# Reading a nanobody interface on a response regulator, one round at a time

Target, a response regulator from Pseudomonadota: MARKHILIVDDSPTDVQALTDQLGQIGDFEISVATDGEEGVKKANDLLPDLILMDIVMPGMNGFRATREITRTEKTAHIPVLIVTTKEQMSDNIWAIRQGACGFLNKPVDLQELKPLVEEALA

Starting binder, a nanobody: QVQLQESGGGSVQAGGSLRLSCVASGSISGIILMDWYRQAPGKQRELVAGISNGGDTVYGDFVKGRFTISRDNAKNTVYLQMDSLKPEDTAVYYCAARKQSETGLINTYWGHGTQVTVSS

Co-folded model of the target and the binder:
């Protein structure tokens, strides 16, 4: 049985824990964590996760740039990136999609919204 | 699935104009964005212009007012009017459509690209 691997890129330990708990309610996943955009890009390349949950607002490289780096690099371009961030303007969500993200969720994350997105992204 | 067909590319002298078209067909319900990207040899693909289903537009910084994106919703067609073309605009231009599924997931569909060549 091959477990799916999810990379969480988020600098908030509280938010990482909340997402990890919610993912545990969805399925049995391997979870890796990166705490900034540069680490997220490196771990995407090194670990080739099946799904990335990406926060936008982080120190250093922000999630827009991290998403673009991942989706424009041939080795990692196939990995779905879901944005999970604090409620923002609609234009931020559209810009994330233009960087290559395949969806977005606002914090605090609703399990009813998270579950179907994760399941479809991993399908 | 969504199929995208670009047209209108070709060769033109610097200062000239071209109008690109992208027609979307297939399962087009749920398309929320239609965008133009370009890629020159040895460079990363970059956003040229985009238009949402609500009519909001965006342009890459290098455009500097020279290009205009527009959409005909009845024909599921997006246009890129390119004026004051420069040799630096030489690239393959790709149409992209973003379609949102019932779960909210965004799938991106790409056209095959149309070559634009601008001679000095």
């Amino acid at each position: 049985m091959a477990r799916k691997h999810i990379l969480i890129v988020d600098d908030s330990p509280t938010d990482v824990q909340a997402l990890t708990d919610q993912l545990g309610q969805i399925g049995d996943f391997e979870i890796s964590v990166a705490t900034d955009g540069e680490e997220g890009v490196k771990k995407a390349n090194d670990l080739l996760p099946d799904l990335i949950l990406m926060d936008i607002v982080m120190p250093g490289m922000n999630g827009f740039r991290a998403t673009r780096e991942i989706t424009r690099t041939e080795k990692t371009a196939h990995i779905p990136v879901l944005i999970v961030t604090t409620k923002e303007q609609m234009s931020d969500n559209i810009w994330a999609i233009r960087q290559g993200a395949c969806g977005f969720l606002n914090k605090p994350v609703d399990l009813q919204e998270l579950k179907p997105l994760v399941e479809e992204a991993l399908a | 699935q969504v199929q995208l067909q670009e047209s209108g590319g070709g060769s033109v002298q610097a200062g000239g104009s071209l109008r690109l078209s992208c027609v979307a067909s297939g399962s087009i319900s749920g398309i929320i964005l239609m965008d133009w990207y370009r890629q020159a040899p040895g460079k990363q693909r970059e956003l040229v212009a985009g238009i949402s289903n609500g009519g909001d537009t965006v342009y890459g910084d290098f455009v500097k007012g020279r290009f205009t994106i527009s959409r005909d919703n009845a024909k599921n067609t997006v246009y890129l009017q390119m004026d004051s073309l420069k040799p630096e605009d030489t690239a393959v231009y790709y149409c992209a459509a973003r379609k949102q599924s019932e779960t909210g997931l965004i799938n991106t569909y790409w056209g095959h690209g149309t070559q634009v060549t601008v001679s000095s």

Response regulators are bacterial signalling proteins, typically switched by phosphorylation of an aspartate. The site here combines helix residues (R68, R72, S91, I94, W95, I97, R98, E113, P116, L117, E120 and A121), the strand residue F104, and the loop residues P80, C102 and G103. It mixes greasy surface with charge: basic R98 on one side, acidic E120 on another.

The starting nanobody met it mostly with its first and third binding loops, CDR1 and CDR3. In CDR1, L33 lay against the target's I94, I97 and R98, and D35 formed a salt bridge with the target's R98. In CDR3, L105 sat among C102, L117, E120 and A121, while I106 touched I97 and C102 and paired backbone to backbone with C102. V58, in CDR2, rested on the target's R98. Binder numbering simply counts along the chain. Both proteins have an R98, so each mention says whose it is.

Everything said here about structure or binding comes from computation, not from laboratory measurement. Each round applied its mutations to the template, meaning the best-ranked design so far.

## 1. Positions 50, 52 and 105

Round 1 brought G to R at position 50, S to N at position 52 and L to R at position 105. Predicted binding to the target dropped sharply with these mutations, so the starting design stayed the template. G50 and S52 had only grazed the target's R98, while L105 was buried against C102, L117, E120 and A121. The model could not place the variant reliably. A charged R105 probably suited that largely greasy pocket poorly, though the three changes can't be separated.

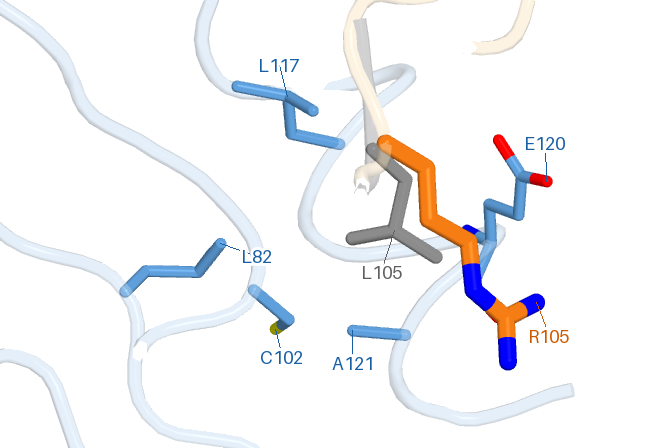
L to R at position 105, with the variant laid onto the earlier pose: old side chain gray, new one orange, and the target's L82, C102, L117, E120 and A121 blue. Only one of the repeated predictions is pictured each time, with dashes for its possible hydrogen bonds; the text follows the consensus of the predictions, so the two can differ.

## 2. Positions 50 and 106

Round 2 paired G to Q at position 50 with I to F at position 106. The pair seemed to hurt binding, by a plain margin in the prediction, and the template was unchanged. Q50 gained an H-bond to the target's R98, and F106 spread over N93, A96, I97, A101, C102, G103 and F104 while keeping its backbone pairing with C102. But the pose shifted, and D35 lost its salt bridge with the target's R98. D56 picked up a new one there, which evidently did not make up the difference. The bulk of F106 may have driven the shift.

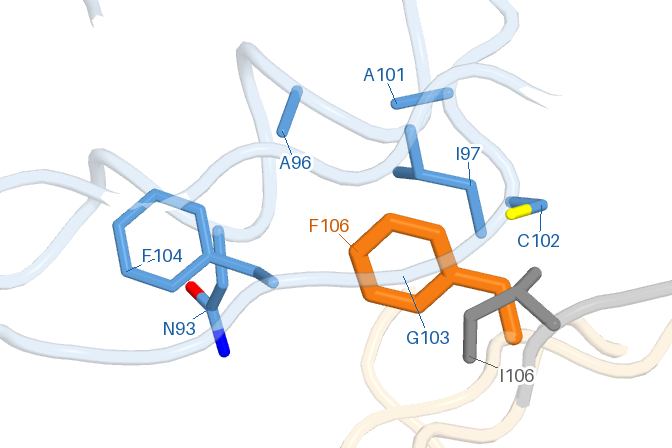
I to F at position 106, beside the target's N93, A96, I97, A101, C102, G103 and F104.

## 3. Positions 50, 101 and 105

Round 3 combined G to Y at position 50, S to K at position 101 and L to S at position 105. Together they probably impaired binding, and the predicted loss was large; the template held. S101 had made an H-bond to the target's E120, and L105 had filled the pocket around L117. No dependable pose emerged for the variant. S105 is small and polar, so it likely left that pocket underfilled. K101 could in principle attract E120, but this round cannot show whether it did.

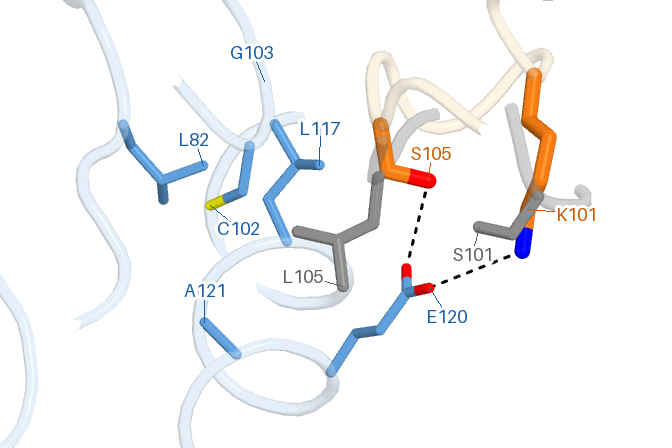
L to S at position 105 and S to K at position 101, near the target's L82, C102, G103, L117, E120 and A121.

## 4. Positions 33 and 106

Round 4 changed L to E at position 33 and I to K at position 106. The variant looked like a much worse binder than the template in the prediction, and was set aside. L33 had covered the target's I94, I97 and R98; I106 had touched I97 and C102. With both replaced, the model lost its confidence in where the binder sits. Two charged side chains entering mostly greasy surroundings is a plausible reason, though either might have been enough.

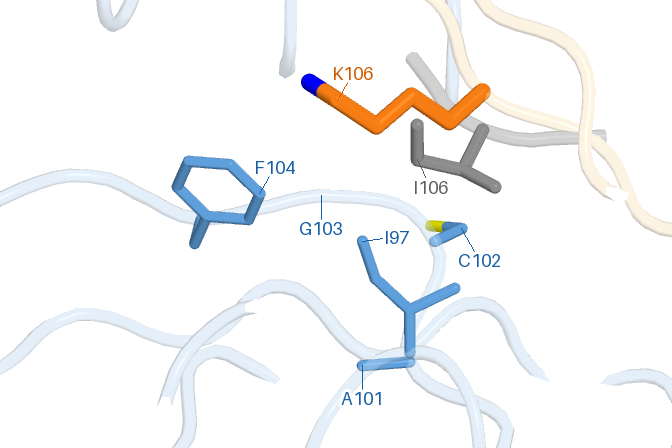
I to K at position 106, with the variant laid onto the earlier pose, near the target's I97, A101, C102, G103 and F104.

## 5. Positions 105 and 108

Round 5 introduced L to Y at position 105 and T to S at position 108. Predicted binding was far up on the template, and this design became the new one. Y105 touched the same four target residues as L105 had: C102, L117, E120 and A121. Position 108 had no steady contact with the target before or after. The contact list therefore doesn't explain so large a gain. One possibility is that tyrosine, both aromatic and polar, suits a pocket that is greasy but edged by E120.

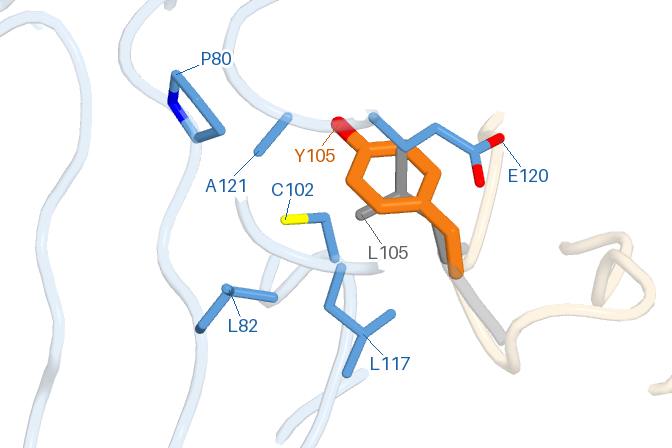
L to Y at position 105, with the target's P80, L82, C102, L117, E120 and A121.

## 6. Positions 33 and 105

Round 6 put histidine in two places: L to H at position 33 and Y to H at position 105. Predicted binding fell a long way, and the template with Y105 and S108 remained. The binder settled into a different pose. H33 made an H-bond to the target's W95 and lay against it, but H105 had no steady contact at all, leaving the C102 and L117 pocket without its tyrosine. The new contact at W95 seems too little to repay that loss.

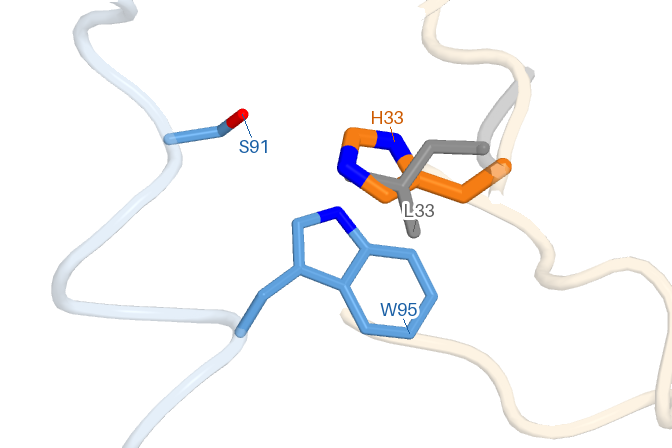
L to H at position 33, with the old binder laid onto the new pose, beside the target's S91 and W95.

## 7. Positions 58 and 98

Round 7 joined V to D at position 58 with R to M at position 98, in CDR3. The pair seemed to hurt binding, a plain loss by prediction, so the template stood. D58 still touched the target's R98 and added a salt bridge to it. M98 still lay on I97, but without the H-bond that the binder's R98 had made to I97's backbone. Y37 also lost its H-bond to the backbone of the target's R98, and L33 drew away from I97. The new charge pair may simply have come at the expense of neighboring contacts.

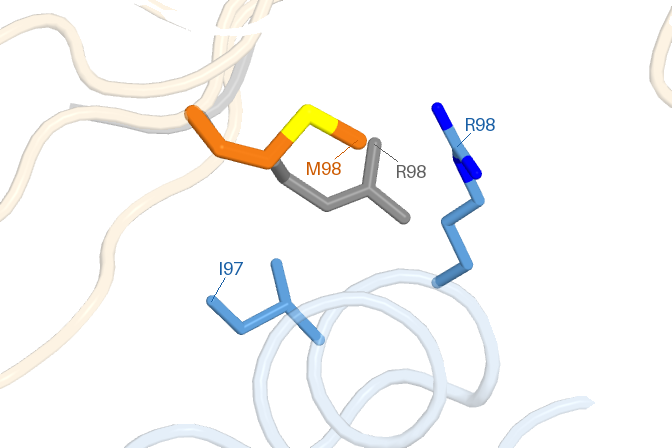
R to M at position 98 of the binder, near the target's I97 and R98.

## 8. Positions 50 and 107

Round 8 tried G to N at position 50 and N to D at position 107. These mutations probably impaired binding, with a large predicted drop, and the template was kept. N50 gained an H-bond and closer contact with the target's R98, yet D35 lost both its salt bridge and its packing there. Meanwhile D107 brought a negative charge close to the target's E120, also negative. Repulsion there is a likely contributor, alongside the loss of D35's salt bridge.

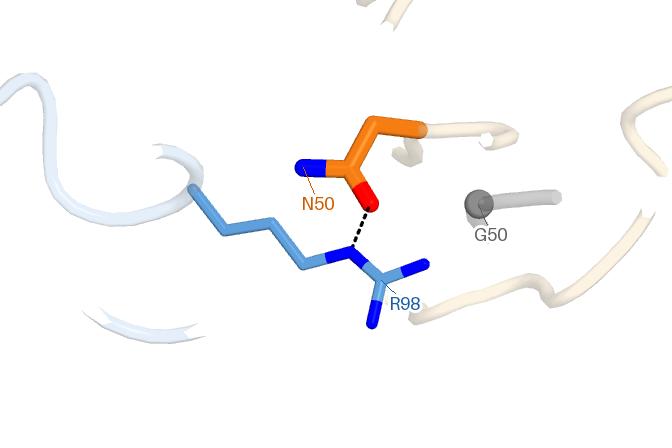
G to N at position 50, beside the target's R98.

## 9. Positions 50, 98 and 103

Round 9 made three aromatic swaps: G to Y at position 50, R to F at position 98 and T to F at position 103. The variant looked like a far worse binder than the template, again by prediction, and was not carried forward. T103 had rested on the target's P116 and made an H-bond to E120. The model gave no trustworthy pose for the trio. A phenylalanine side chain cannot form the H-bond T103 made, which may have mattered, but the round does not isolate it.

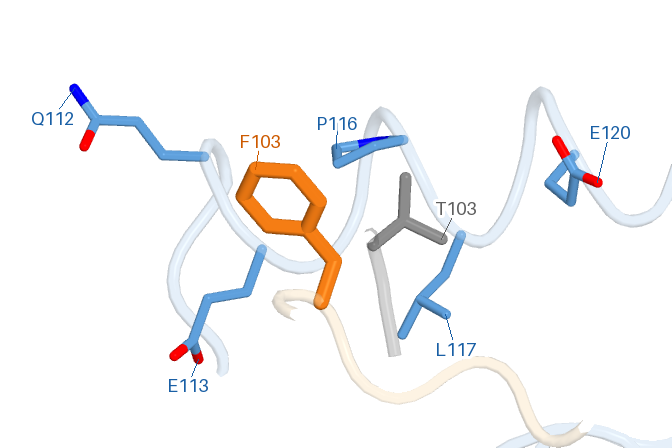
T to F at position 103, near the target's Q112, E113, P116, L117 and E120.

## 10. Positions 105 and 106

Round 10 altered neighbors, Y to W at position 105 and I to E at position 106. Predicted binding was far down on the template, which stayed in place. Y105 had filled the pocket of C102, L117, E120 and A121, and I106 had lain on I97 and C102. The variant's placement was too uncertain to read new contacts from. The acidic E106 facing greasy I97 is the simpler suspect; W105 remains untested on its own.

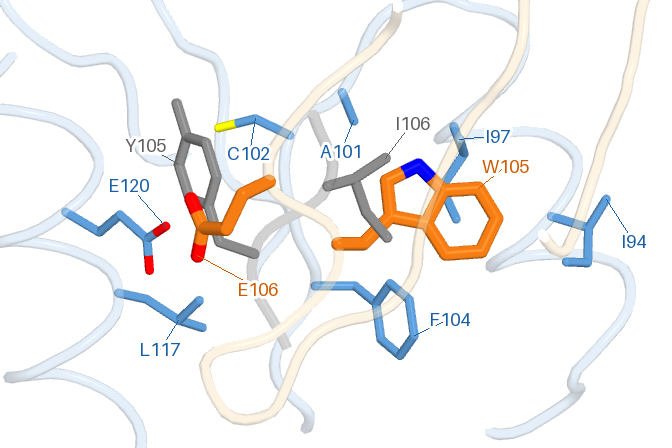
Y to W at position 105 and I to E at position 106, with the variant laid onto the earlier pose, near the target's I94, I97, A101, C102, F104, L117 and E120.

## 11. Positions 33, 57 and 106

Round 11 brought L to A at position 33, T to L at position 57 and I to V at position 106. Predicted binding rose by a plain margin, and the variant became the template. Its contacts, if anything, grew thinner: A33 only brushed the target's I94 and R98, and L57, like T57, had no steady contact. V106 kept I97 and the backbone pairing with C102. These contacts do not explain the gain, though they suggest that a smaller greasy side chain was tolerated at 106.

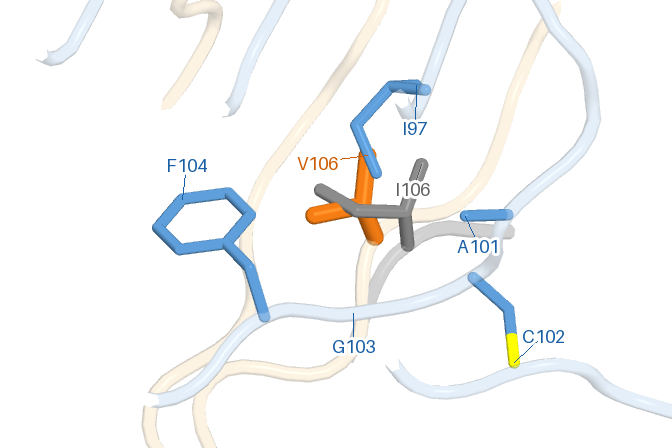
I to V at position 106, beside the target's I97, A101, C102, G103 and F104.

## 12. Positions 98 and 101

Round 12 paired R to F at position 98 with S to K at position 101. The two seemed to help binding, a plain gain in the prediction, and their design became the template. F98 still lay on the target's I97, now with an aromatic ring. S101 had been just grazing E120 in this template; K101 packed against it and formed a salt bridge. Y37 lost its H-bond to the backbone of the target's R98. Opposite charges at K101 and E120 offer a reasonable explanation, but F98 may share in it.

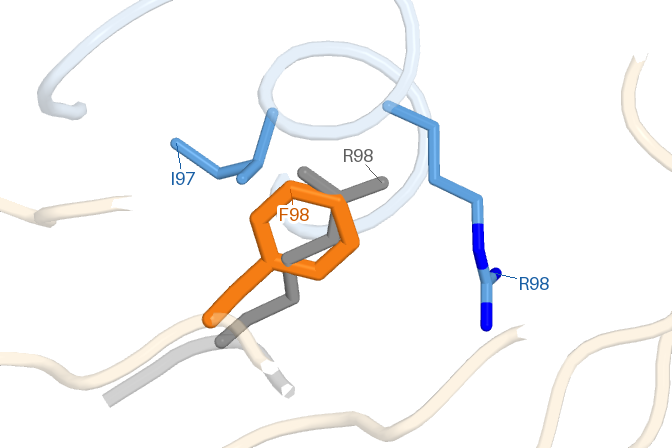
R to F at position 98 of the binder, near the target's I97 and R98.

## 13. Positions 50 and 106

Round 13 set G to D at position 50 and V to A at position 106. They probably impaired binding, and heavily so by prediction, leaving the template as it was. V106 had been touching I97 and C102 besides pairing with C102's backbone. The variant had no pose worth trusting. Alanine offers less greasy surface than valine, which may have weakened this spot. D50 would have faced the target's oppositely charged R98, and that possible attraction did not rescue the pair.

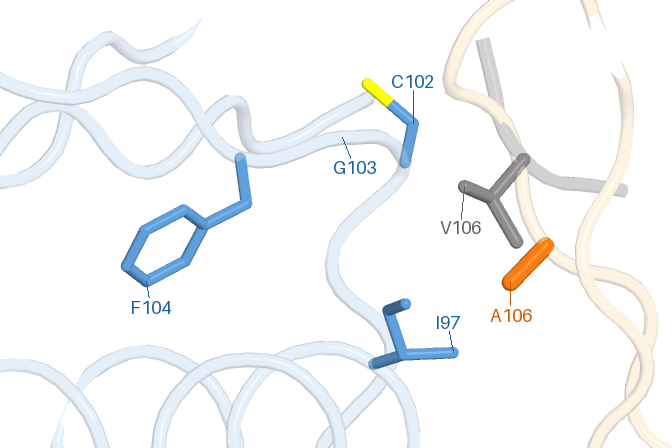
V to A at position 106, beside the target's I97, C102, G103 and F104.

## 14. Positions 32, 51 and 52

Round 14 changed I to T at position 32, I to T at position 51 and S to L at position 52. The variant looked like a far worse binder than the template, on the model's reckoning, and went no further. All three positions had made only light contact: I32 with the target's I94 and F104, I51 with R98, and S52 with I94 and R98. The pose became unreliable. Such slight contacts do not explain so large a loss.

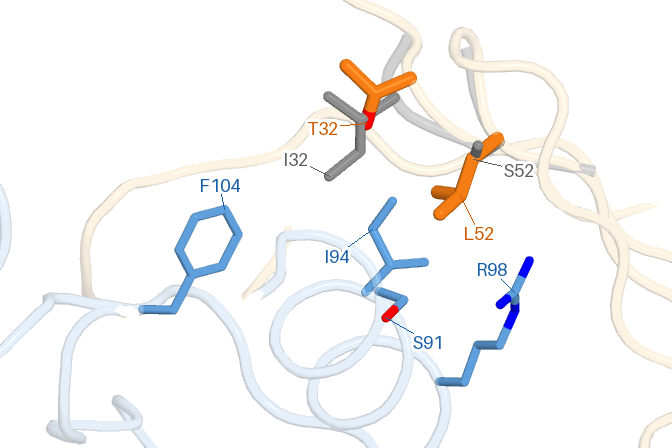
S to L at position 52 and I to T at position 32, with the variant laid onto the earlier pose, near the target's S91, I94, R98 and F104.

## 15. Positions 58, 98 and 103

Round 15 trimmed three side chains: V to S at position 58, F to L at position 98 and T to S at position 103. Predicted binding was plainly down on the template, which held its place. S58 only grazed the target's W95 and R98, where V58 had rested firmly on R98. L98 still lay on I97, and S103 kept both P116 and its H-bond to E120. The weaker hold at 58 and the missing ring at 98 are both candidates.

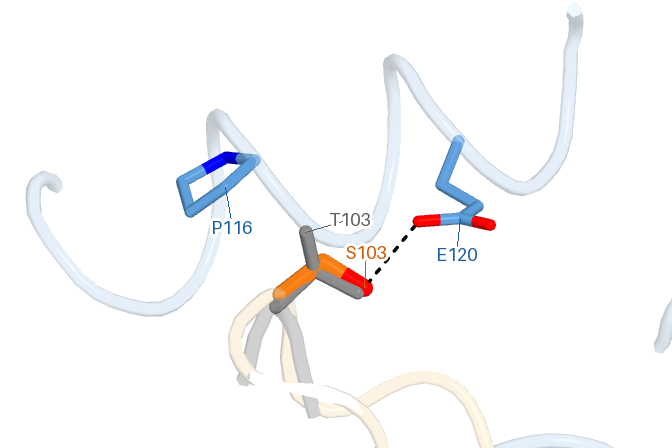
T to S at position 103, beside the target's P116 and E120.

## 16. Positions 32 and 105

Round 16 combined I to N at position 32 with Y to R at position 105. With both in place, predicted binding dropped steeply and the template was retained. Y105 had occupied the pocket formed by C102, L117, E120 and A121; I32 had only brushed I94 and F104. No settled pose came out of the model. R105 might have been drawn to E120, but its charge probably fitted the greasy remainder of the pocket badly.

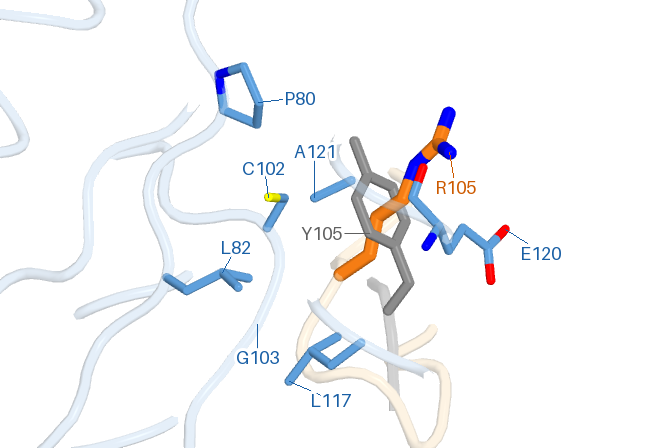
Y to R at position 105, with the variant laid onto the earlier pose, near the target's P80, L82, C102, G103, L117, E120 and A121.

## 17. Positions 33 and 58

Round 17 introduced two acids, A to E at position 33 and V to E at position 58. They seemed to hurt binding badly, as predicted, and the template did not change. A33 had lightly touched the target's I94 and R98, and V58 had rested on R98. The model was left unsure of the pose. Extra negative charge near a basic R98 might sound useful, but D35 already formed a salt bridge there, so more acid was possibly surplus.

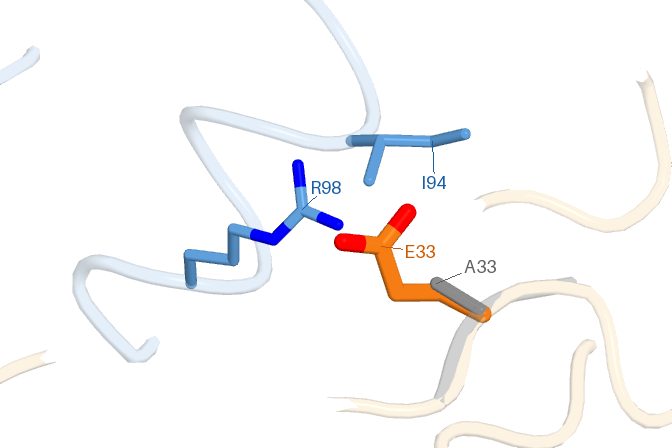
A to E at position 33, with the variant laid onto the earlier pose, beside the target's I94 and R98.

## 18. Positions 58, 98 and 105

Round 18 made V to I at position 58, F to V at position 98 and Y to F at position 105. The trio probably impaired binding, with a large predicted loss, and the template stayed. I58 moved from the target's R98 to W95. V98 still touched I97, and F105 touched the same four residues as Y105. Contacts alone barely account for the drop. F105 lacks tyrosine's hydroxyl and V98 lacks a ring, and either loss could matter.

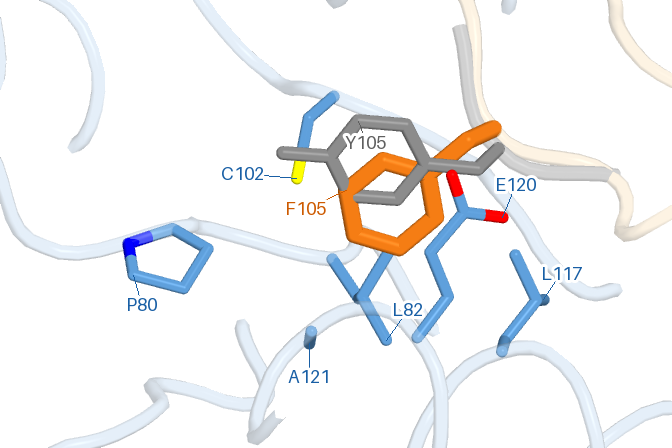
Y to F at position 105, near the target's P80, L82, C102, L117, E120 and A121.

## The best design, and what this target wants

The design from round 12 finished as the overall best, predicted to bind far better than the starting nanobody. It carries A33, L57, F98, K101, Y105, V106 and S108.

Final binder: QVQLQESGGGSVQAGGSLRLSCVASGSISGIIAMDWYRQAPGKQRELVAGISNGGDLVYGDFVKGRFTISRDNAKNTVYLQMDSLKPEDTAVYYCAAFKQKETGYVNSYWGHGTQVTVSS

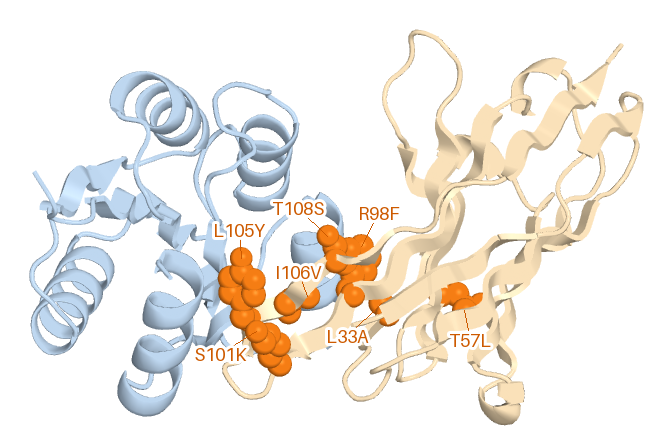
The whole final complex, target pale blue and binder pale orange, with the side chains that differ from the start shown as orange spheres.

The predictions favor a CDR3 that does most of the work. Position 105 wants tyrosine, set among the target's C102, L117, E120 and A121. The move from leucine came with a large gain, and every later replacement (H, W, R and F) came with a large loss, always in company with other mutations. Position 106 wants a mid-sized greasy side chain against I97 and C102: isoleucine and valine both served, while F, A, K and E all appeared in losing variants.

At position 98, phenylalanine on the target's I97 is the best-supported choice, although it also appeared in a losing trio, and M, L and V all sat in variants that ranked lower. Near E120, the favored pieces are a positive K101 and a T103 that can H-bond. K101 also failed once, alongside S105, so it cannot make up for a poor pocket. Extra negative charge near E120, as with D107, is best avoided.

Around the target's R98, the final design keeps D35 for the salt bridge and V58 for packing. Further acids at 33, 50 or 58 never paid off, and no replacement for G50 did either, even those that gained an H-bond. Position 33 accepted a small alanine, while E and H there came with large losses. Most rounds changed several residues at once, so these are leanings, not proofs. The broad lesson is to protect the greasy CDR3 core first, then match charge at its edges, and to distrust a new contact that costs an established one.